# Nanobody variants against the *Schizosaccharomyces pombe* protein C25B8.10

The target was the uncharacterized methyltransferase-like protein C25B8.10.

Target sequence: MAEQIDLKTFKTDVADYEAARPEYPIGITDWITDEFLIDETSIILELGAGTGKFTPRIIASHPKEIIAVDVYPEMLDVLRKKFPNVDCRAGSAMAIPLEDESVDLVLCAQCFHWFANEEAMKEIYRVLKPNGKLGLVWNTRDDTVPWIEKVSKILGRYRKDAPSFVSWKWAELFPGHGFGKLRYCAFPFSRCLTVEELHTLMNSFSFIYKLPEEEKEKVHAELDEIAKTIPRVQNTDQIKLCYQTMAFSSEKEPAK

Starting nanobody, numbered sequentially along the chain: EVQLVESGGGVVQPGGSLRLSCAASGFTIRNGVMYWYRQAAGIERELIASISPDGIIDYVDSVKGRFTISRDNSENTMYLQMNSLRAEDTGLYYCAALVLNPLNPRELDRYWGQGTLVTVSS

The two are predicted to dock like this:
């Protein structure tokens, strides 16, 4: 089941959504440059670009051109205001509004699991130049930290069968559909936040904030119990939330 | 060298149970995505269950509620508990893993066991 974004709810919550979510570590720009040999001649498609949370890391790789595609024109309105030099186009992964063999790199951040299917792979293959590449990126919580694992269990209870990174079903497409086997890198990072900000982060997930108020109260009560066990950053009221950016790449294979 | 060895297949009557094991070597199963596939005669392999490194489990609808995937990290072994078996569950059952290639440590490769046969016969 793909979760449908409620445009009314999305509009009122965009600032909270962006503030609650982590940035991407600077090392991801080096990965974009080095893994994909990006330079000032390169044309990059950001597919599923949303409000452009990942877009600054692409800009920092200094390509010739960035094209941002998303199904929701209102998300692209936010992105365009932030980055007026990015070419924003409404479209889907199953019908990408680009010409054949027109881009060097397709990047998906936080979103590929939503359209990990044969139709999208066919379109990604079509728009990539010969020797073009696909990059897939997720920020993920570090569940090796016990309190963070407990938070992830709460979220997993409500996410249910929705497409997700953590299921790894998206990886079944590789190698295949004209793409080679996956390459992988991880970039650990953390952010400091208050317990109050952690509560706000929990409400940024649609499958949480859409819950009945009674259920939301249960979620936040459980979070308060977890928070009692979290060490504070020295001389602050903040906690350290650990993540890693998981980055994958695959190469477009020549046609048979 | 990555190796996967299945065991536990056999002949069972409809409604019966079997437990399959997949012993892994050459990698730690917690670090890989682990899969069970099955292949009936004349049909392509079907993914039936998976468990991610973080322990997220998924099943195809036809086995949901009847099969349970699990792993024992201390024994480096994955299991598939199969209950309420039906004739349509007959087939060759494979475990598979998606893990970093020990020879190319930035490449993810899929490795396969040789399979264990499950026959459900009246």
């Amino acid at each position: 089941m793909a979760e449908q974004i409620d445009l009314k709810t999305f509009k009122t919550d965009v600032a909270d959504y962006e503030a609650a979510r982590p940035e991407y570590p600077i090392g991801i720009t080096d990965w974009i440059t080095d893994e994909f040999l990006i330079d000032e001649t390169s044309i990059i498609l950001e597919l599923g670009a949303g409000t452009g949370k990942f877009t600054p890391r692409i800009i920092a790789s200094h390509p010739k051109e960035i094209i941002a595609v998303d199904v929701y024109p209102e998300m692209l309105d936010v992105l365009r205001k932030k980055f007026p030099n990015v070419d924003c186009r409404a479209g889907s992964a199953m019908a990408i509004p680009l010409e054949d063999e027109s881009v060097d790199l397709v990047l998906c951040a936080q979103c590929f699991h939503w359209f990990a299917n044969e139709e999208a792979m066919k379109e990604i293959y079509r728009v990539l130049k010969p020797n073009g590449k696909l990059g897939l990126v997720w920020n993920t919580r570090d569940d090796t930290v016990p309190w963070i694992e407990k938070v992830s269990k709460i979220l997993g209870r409500y996410r249910k069968d929705a497409p997700s990174f953590v299921s790894w079903k998206w990886a079944e497409l590789f190698p295949g559909h004209g793409f080679g086997k996956l390459r992988y890198c991880a970039f650990p990072f953390s952010r400091c936040l208050t317990v109050e900000e952690l509560h706000t982060l929990m409400n940024s997930f649609s499958f949480i904030y859409k819950l009945p108020e009674e259920e939301k109260e249960k979620v936040h009560a459980e979070l308060d119990e977890i928070a009692k066990t979290i060490p504070r950053v020295q001389n602050t009221d903040q906690i350290k939330l650990c993540y890693q950016t998981m980055a994958f790449s695959s190469e477009k294979e020549p046609a048979k | 060298e990555v190796q996967l060895v299945e065991s536990g297949g056999g002949v069972v009557q409809p409604g019966g149970s079997l437990r399959l094991s997949c012993a892994a070597s050459g990698f730690t199963i917690r670090n890989g995505v682990m899969y069970w596939y099955r292949q009936a005669a004349g049909i392509e392999r079907e993914l039936i269950a998976s468990i991610s490194p973080d322990g997220i489990i998924d099943y195809v609808d036809s086995v949901k509620g009847r099969f349970t995937i699990s792993r024992d990290n201390s024994e480096n072994t994955m299991y598939l508990q199969m209950n309420s078996l039906r004739a349509e569950d007959t087939g060759l059952y494979y475990c598979a893993a998606l893990v970093l290639n020990p020879l190319n440590p930035r490449e993810l490769d899929r490795y396969w066991g040789q399979g264990t046969l499950v026959t459900v016969s009246s």

All structures and binding effects described here were predicted by computation, and none was measured at the bench.

## The surface around target W168

The starting nanobody served as the first baseline, and the swap V33→L in CDR1 was predicted to be a large setback. Valine had rested against target W168. Leucine still reached that ring, but binder L98 lost its own contact with it. The extra carbon may have crowded a site that suited the shorter side chain.

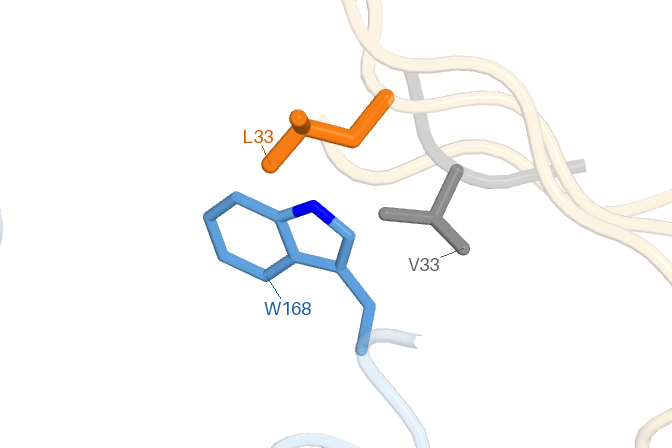
Binder V33→L beside target W168, with the old side chain in gray, the new one in orange and the target in blue. Each close-up shows one of several predicted models, with close polar atoms joined by dashes; the text goes by what most predictions agree on, which may be fewer bonds.

When S52→I and I56→L were made together in CDR2, predicted binding dropped sharply. Binder S52 had hydrogen-bonded to the backbone of target V166, while binder I56 lay against target V166 and S167. The variant could not be placed reliably on the target. Isoleucine has no hydroxyl for that hydrogen bond, and leucine branches differently from the residue it replaced, so either swap could have contributed.

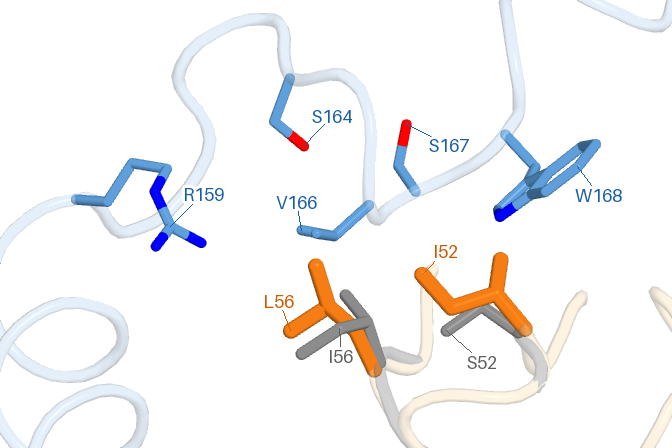
Binder S52→I and I56→L laid onto the baseline pose, near target R159, S164, V166, S167 and W168.

## CDR3, the target strand and the P175 loop

Modelled with the target, the variant combining L98→N and R106→S appeared to be a much weaker binder. Binder L98 had touched target W168. Binder R106 had formed a salt bridge with target E35, leaned on C185 and paired with the backbone of Y184, despite lying near the positive R183. No trustworthy pose emerged for the variant. It gave up a hydrophobic side chain and a charge at once, so their costs could not be separated.

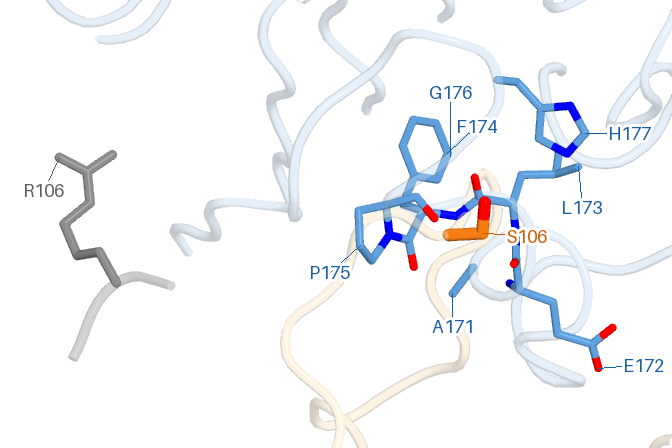
Binder R106→S laid onto the baseline pose, with target residues A171 through H177.

In predicted binding, the variant carrying E107→I and R110→Y was improved. Binder position 107 traded a salt bridge with target K181 for packing against K181 and R183, whose long aliphatic stems can accommodate a hydrophobic neighbour. Binder position 110 traded a hydrogen bond to the backbone of target A171 for contact with P175, and aromatic rings often sit well on proline.

Elsewhere, binder Y35 replaced binder L47 against target E172, and binder L98 left target W168. Neither swap could be credited alone, and both went into the new baseline.

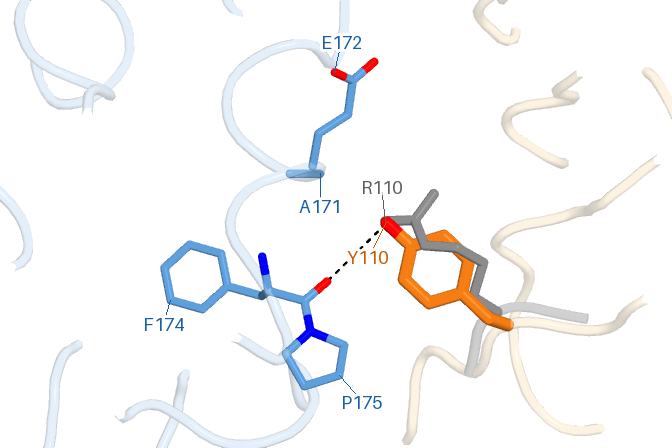
Binder R110→Y with target A171, E172, F174 and P175.

## CDR2 along target V166 to K169

With I56→R added to that baseline, recognition of the target was expected to deteriorate. Isoleucine had fitted against target V166 and S167, whereas arginine only grazed D161, A162, S167 and K169. Binder S52 also lost its hydrogen bond to target V166. There were gains, including a hydrogen bond from binder Y35 to target E172 and separation of binder D54 from the like-charged target D143, but they apparently did not make up for the looser CDR2.

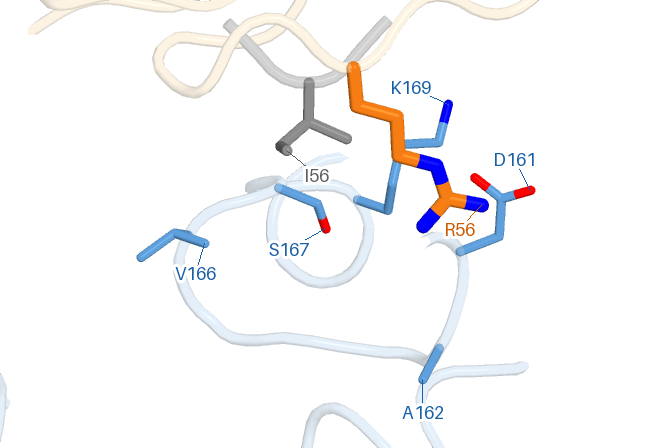
Binder I56→R with target D161, A162, V166, S167 and K169.

The computed verdict on D58→Y was a large setback. The binder's aspartate had formed a salt bridge with target K169, and the variant had no dependable docking arrangement. A bulky, neutral ring cannot supply that charge pairing, which probably accounted for the loss.

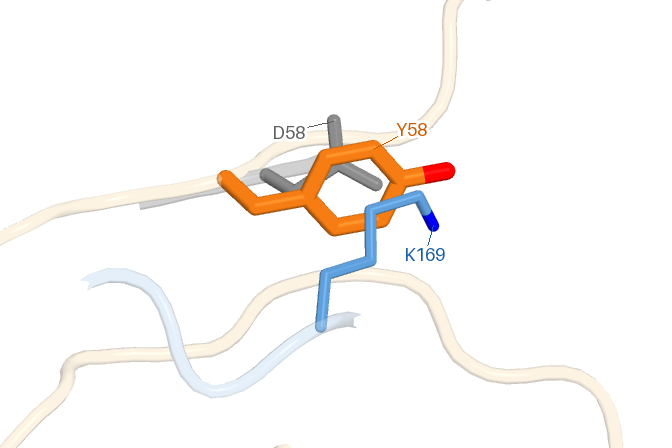
Binder D58→Y beside target K169.

When I56→N was made, predicted binding fell steeply. Asparagine kept contact with target V166 but not S167. Binder S52 also came away from target S167, and binder P53 from target W168. Binder Y110 moved from target P175 to E172, while binder L98 regained target W168. A small polar amide seemed a poor substitute for the hydrophobic bulk that seated CDR2.

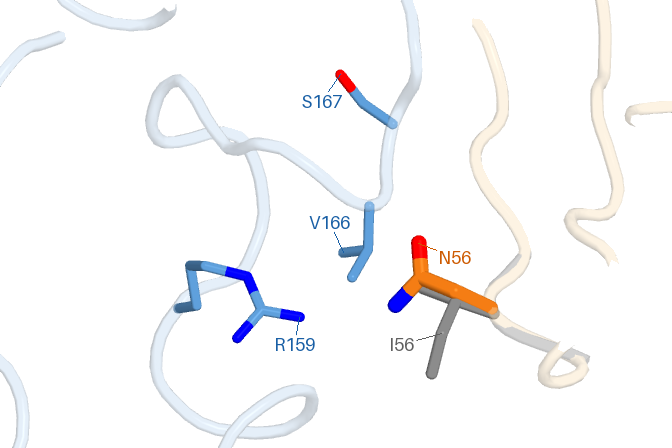
Binder I56→N, with the baseline laid onto the new pose, near target R159, V166 and S167.

## Along the CDR3 loop

In the modelled complex, the Y110→M variant looked like a weaker binder. Tyrosine had lain against target P175, while methionine found no lasting partner. Hydrophobic character alone was apparently insufficient here, and the flat ring probably matched the proline better than a flexible chain did.

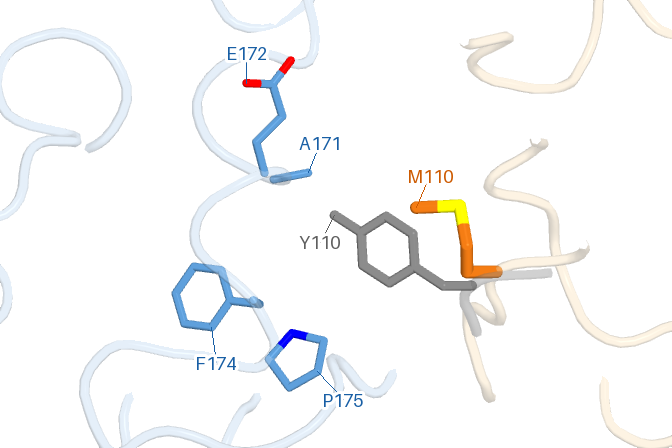
Binder Y110→M with target A171, E172, F174 and P175.

As for N104→D, its computed binding was improved. Neither side chain made a persistent contact with the target, and the only other difference was that binder I107 stopped touching target R183. The contacts therefore did not explain the gain, although a negative charge might have suited the basic K181 and R183 stretch of the target from a distance. D104 joined the baseline.

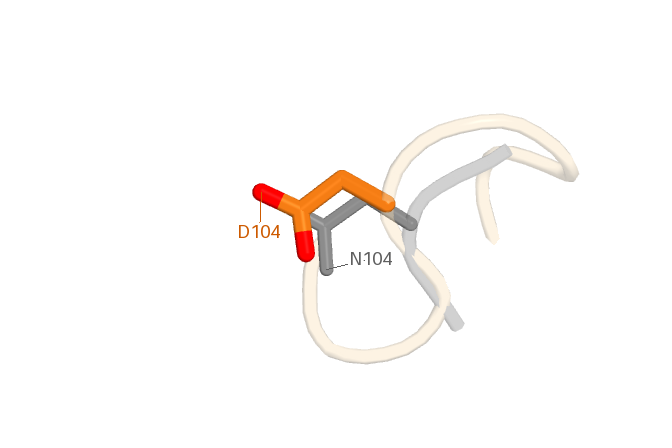
Binder N104→D, with no target residue close enough to be drawn.

## CDR2 facing target K169 and E172

With D58→Y made on this updated baseline, recognition was predicted to deteriorate severely. As before, the swap removed the salt-bridge partner of target K169 and left no reliable pose, which again suggested that the acid mattered.

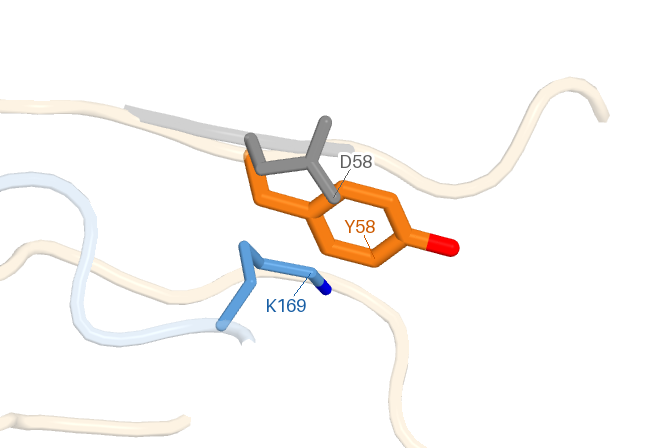
Binder D58→Y laid onto the baseline pose, beside target K169.

The prediction for S52→R amounted to a neutral change. Serine had hydrogen-bonded to the backbone of target V166 and nestled against S167 and W168. In a shifted pose, arginine bonded to the backbone of target S167, lay along S167 and K169, and formed a salt bridge with E172.

Binder R30 gained a salt bridge to target E149, and binder Y35 a hydrogen bond to target E172, but binder I56 lost its hold on target V166 and S167. Gains and losses seemed to cancel, and the baseline kept serine.

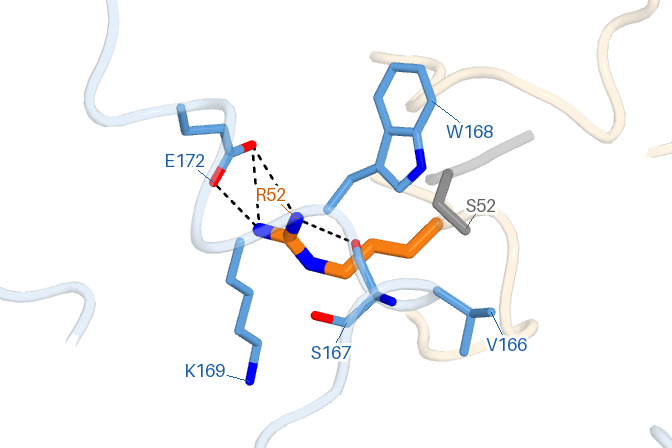
Binder S52→R with target V166, S167, W168, K169 and E172.

## CDR3 beside target K181 and R183

When I107→L was made, predicted binding went up. Both isomers rested on target K181, so the visible differences lay with their neighbours: binder D104 now formed a salt bridge with target R183, and binder L108 gained contact with target Y184. Moving the side-chain branch away from the backbone may have let the loop settle more closely against the strand. L107 was carried forward.

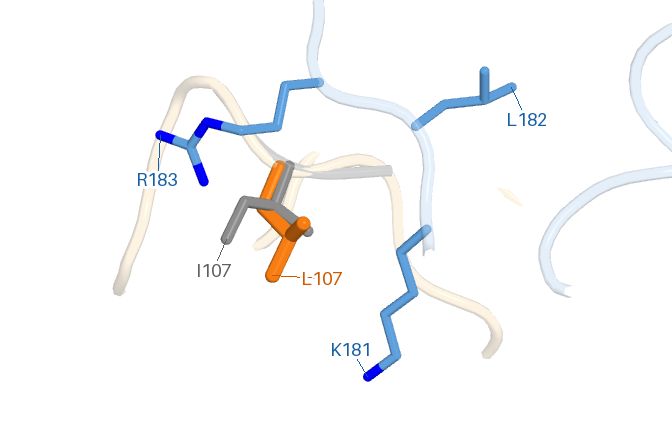
Binder I107→L with target K181, L182 and R183.

## CDR2 near target D143 and K169

Modelled on the baseline containing L107, the I56→R variant appeared to bind far more weakly. This time arginine formed a salt bridge with target D143 and a hydrogen bond to the backbone of R141, touching V166 but no longer S167. The pose shifted, and binder S52 and R106 each lost a hydrogen bond, to the backbones of target V166 and Y184 respectively. Binder D58 also lost its packing against target K169. The new ion pair seemingly came at the expense of the fit across both loops.

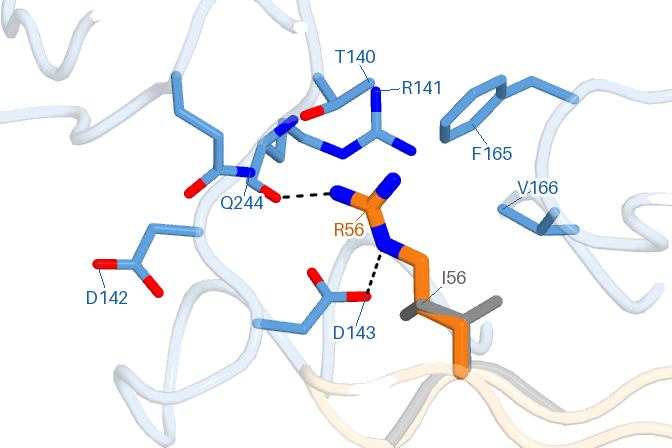
Binder I56→R, with the baseline laid onto the new pose, near target residues including R141, D143 and V166.

For D58→Y on the same baseline, predicted binding was badly impaired. Aspartate had both packed against target K169 and paired with its charge, whereas tyrosine merely brushed it. The binder shifted, costing its S52 the contact with target S167 and its R106 a hydrogen bond to the backbone of target Y184. The salt bridge thus appeared to help position the whole nanobody.

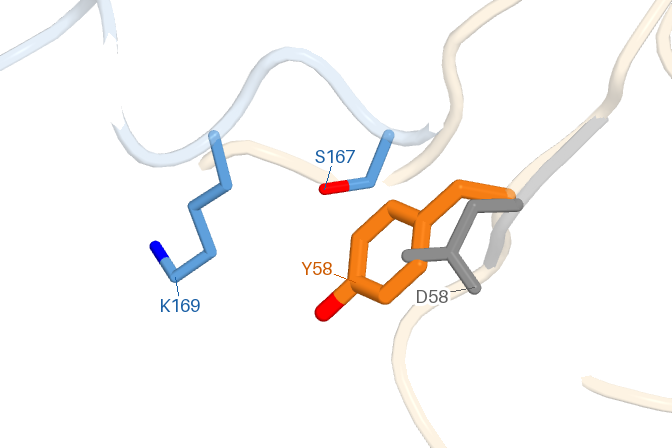
Binder D58→Y, with the baseline laid onto the new pose, near target S167 and K169.

## The whole interface

The best design carried N104→D, E107→L (by way of isoleucine) and R110→Y. It was predicted to bind far better than the starting nanobody, with a confidently modelled interface.

Final sequence: EVQLVESGGGVVQPGGSLRLSCAASGFTIRNGVMYWYRQAAGIERELIASISPDGIIDYVDSVKGRFTISRDNSENTMYLQMNSLRAEDTGLYYCAALVLNPLDPRLLDYYWGQGTLVTVSS

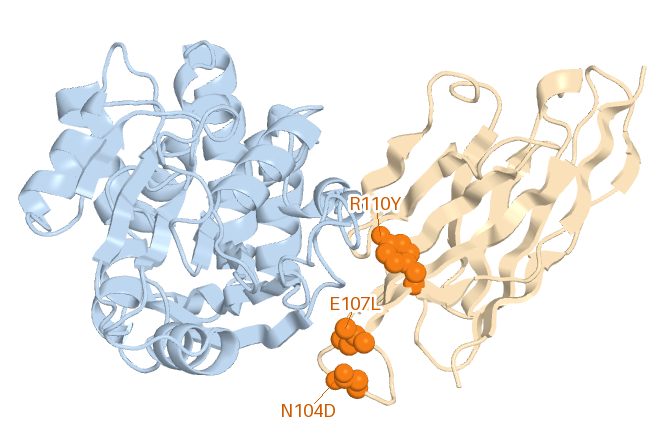
The final complex, with the target in pale blue, the binder in pale orange and the side chains of N104→D, E107→L and R110→Y as orange spheres.

The predictions favored a CDR3 laid along the target strand, with binder R106 and L108 pairing backbone to backbone with target Y184 and L182. Around that pairing, they preferred an aspartate at binder 104 near target R183, leucine at binder 107 against target K181, and an aromatic ring at binder 110 on target P175. The best model also had binder L108 against target L182, Y184 and F248, and salt bridges from binder R106 and D109 to target E35 and K181, although none of those three binder residues was varied alone.

Across the rest of the site, the predictions favored a compact valine at binder 33 on target W168, a hydrophobic isoleucine at binder 56 over target V166 and S167, and an aspartate at binder 58 facing target K169. Binder 52 accepted serine or, in a different pose, arginine. They argued against giving the binder leucine at 33, arginine or asparagine at 56, tyrosine at 58 or methionine at 110, and against the pairs S52→I with I56→L and L98→N with R106→S.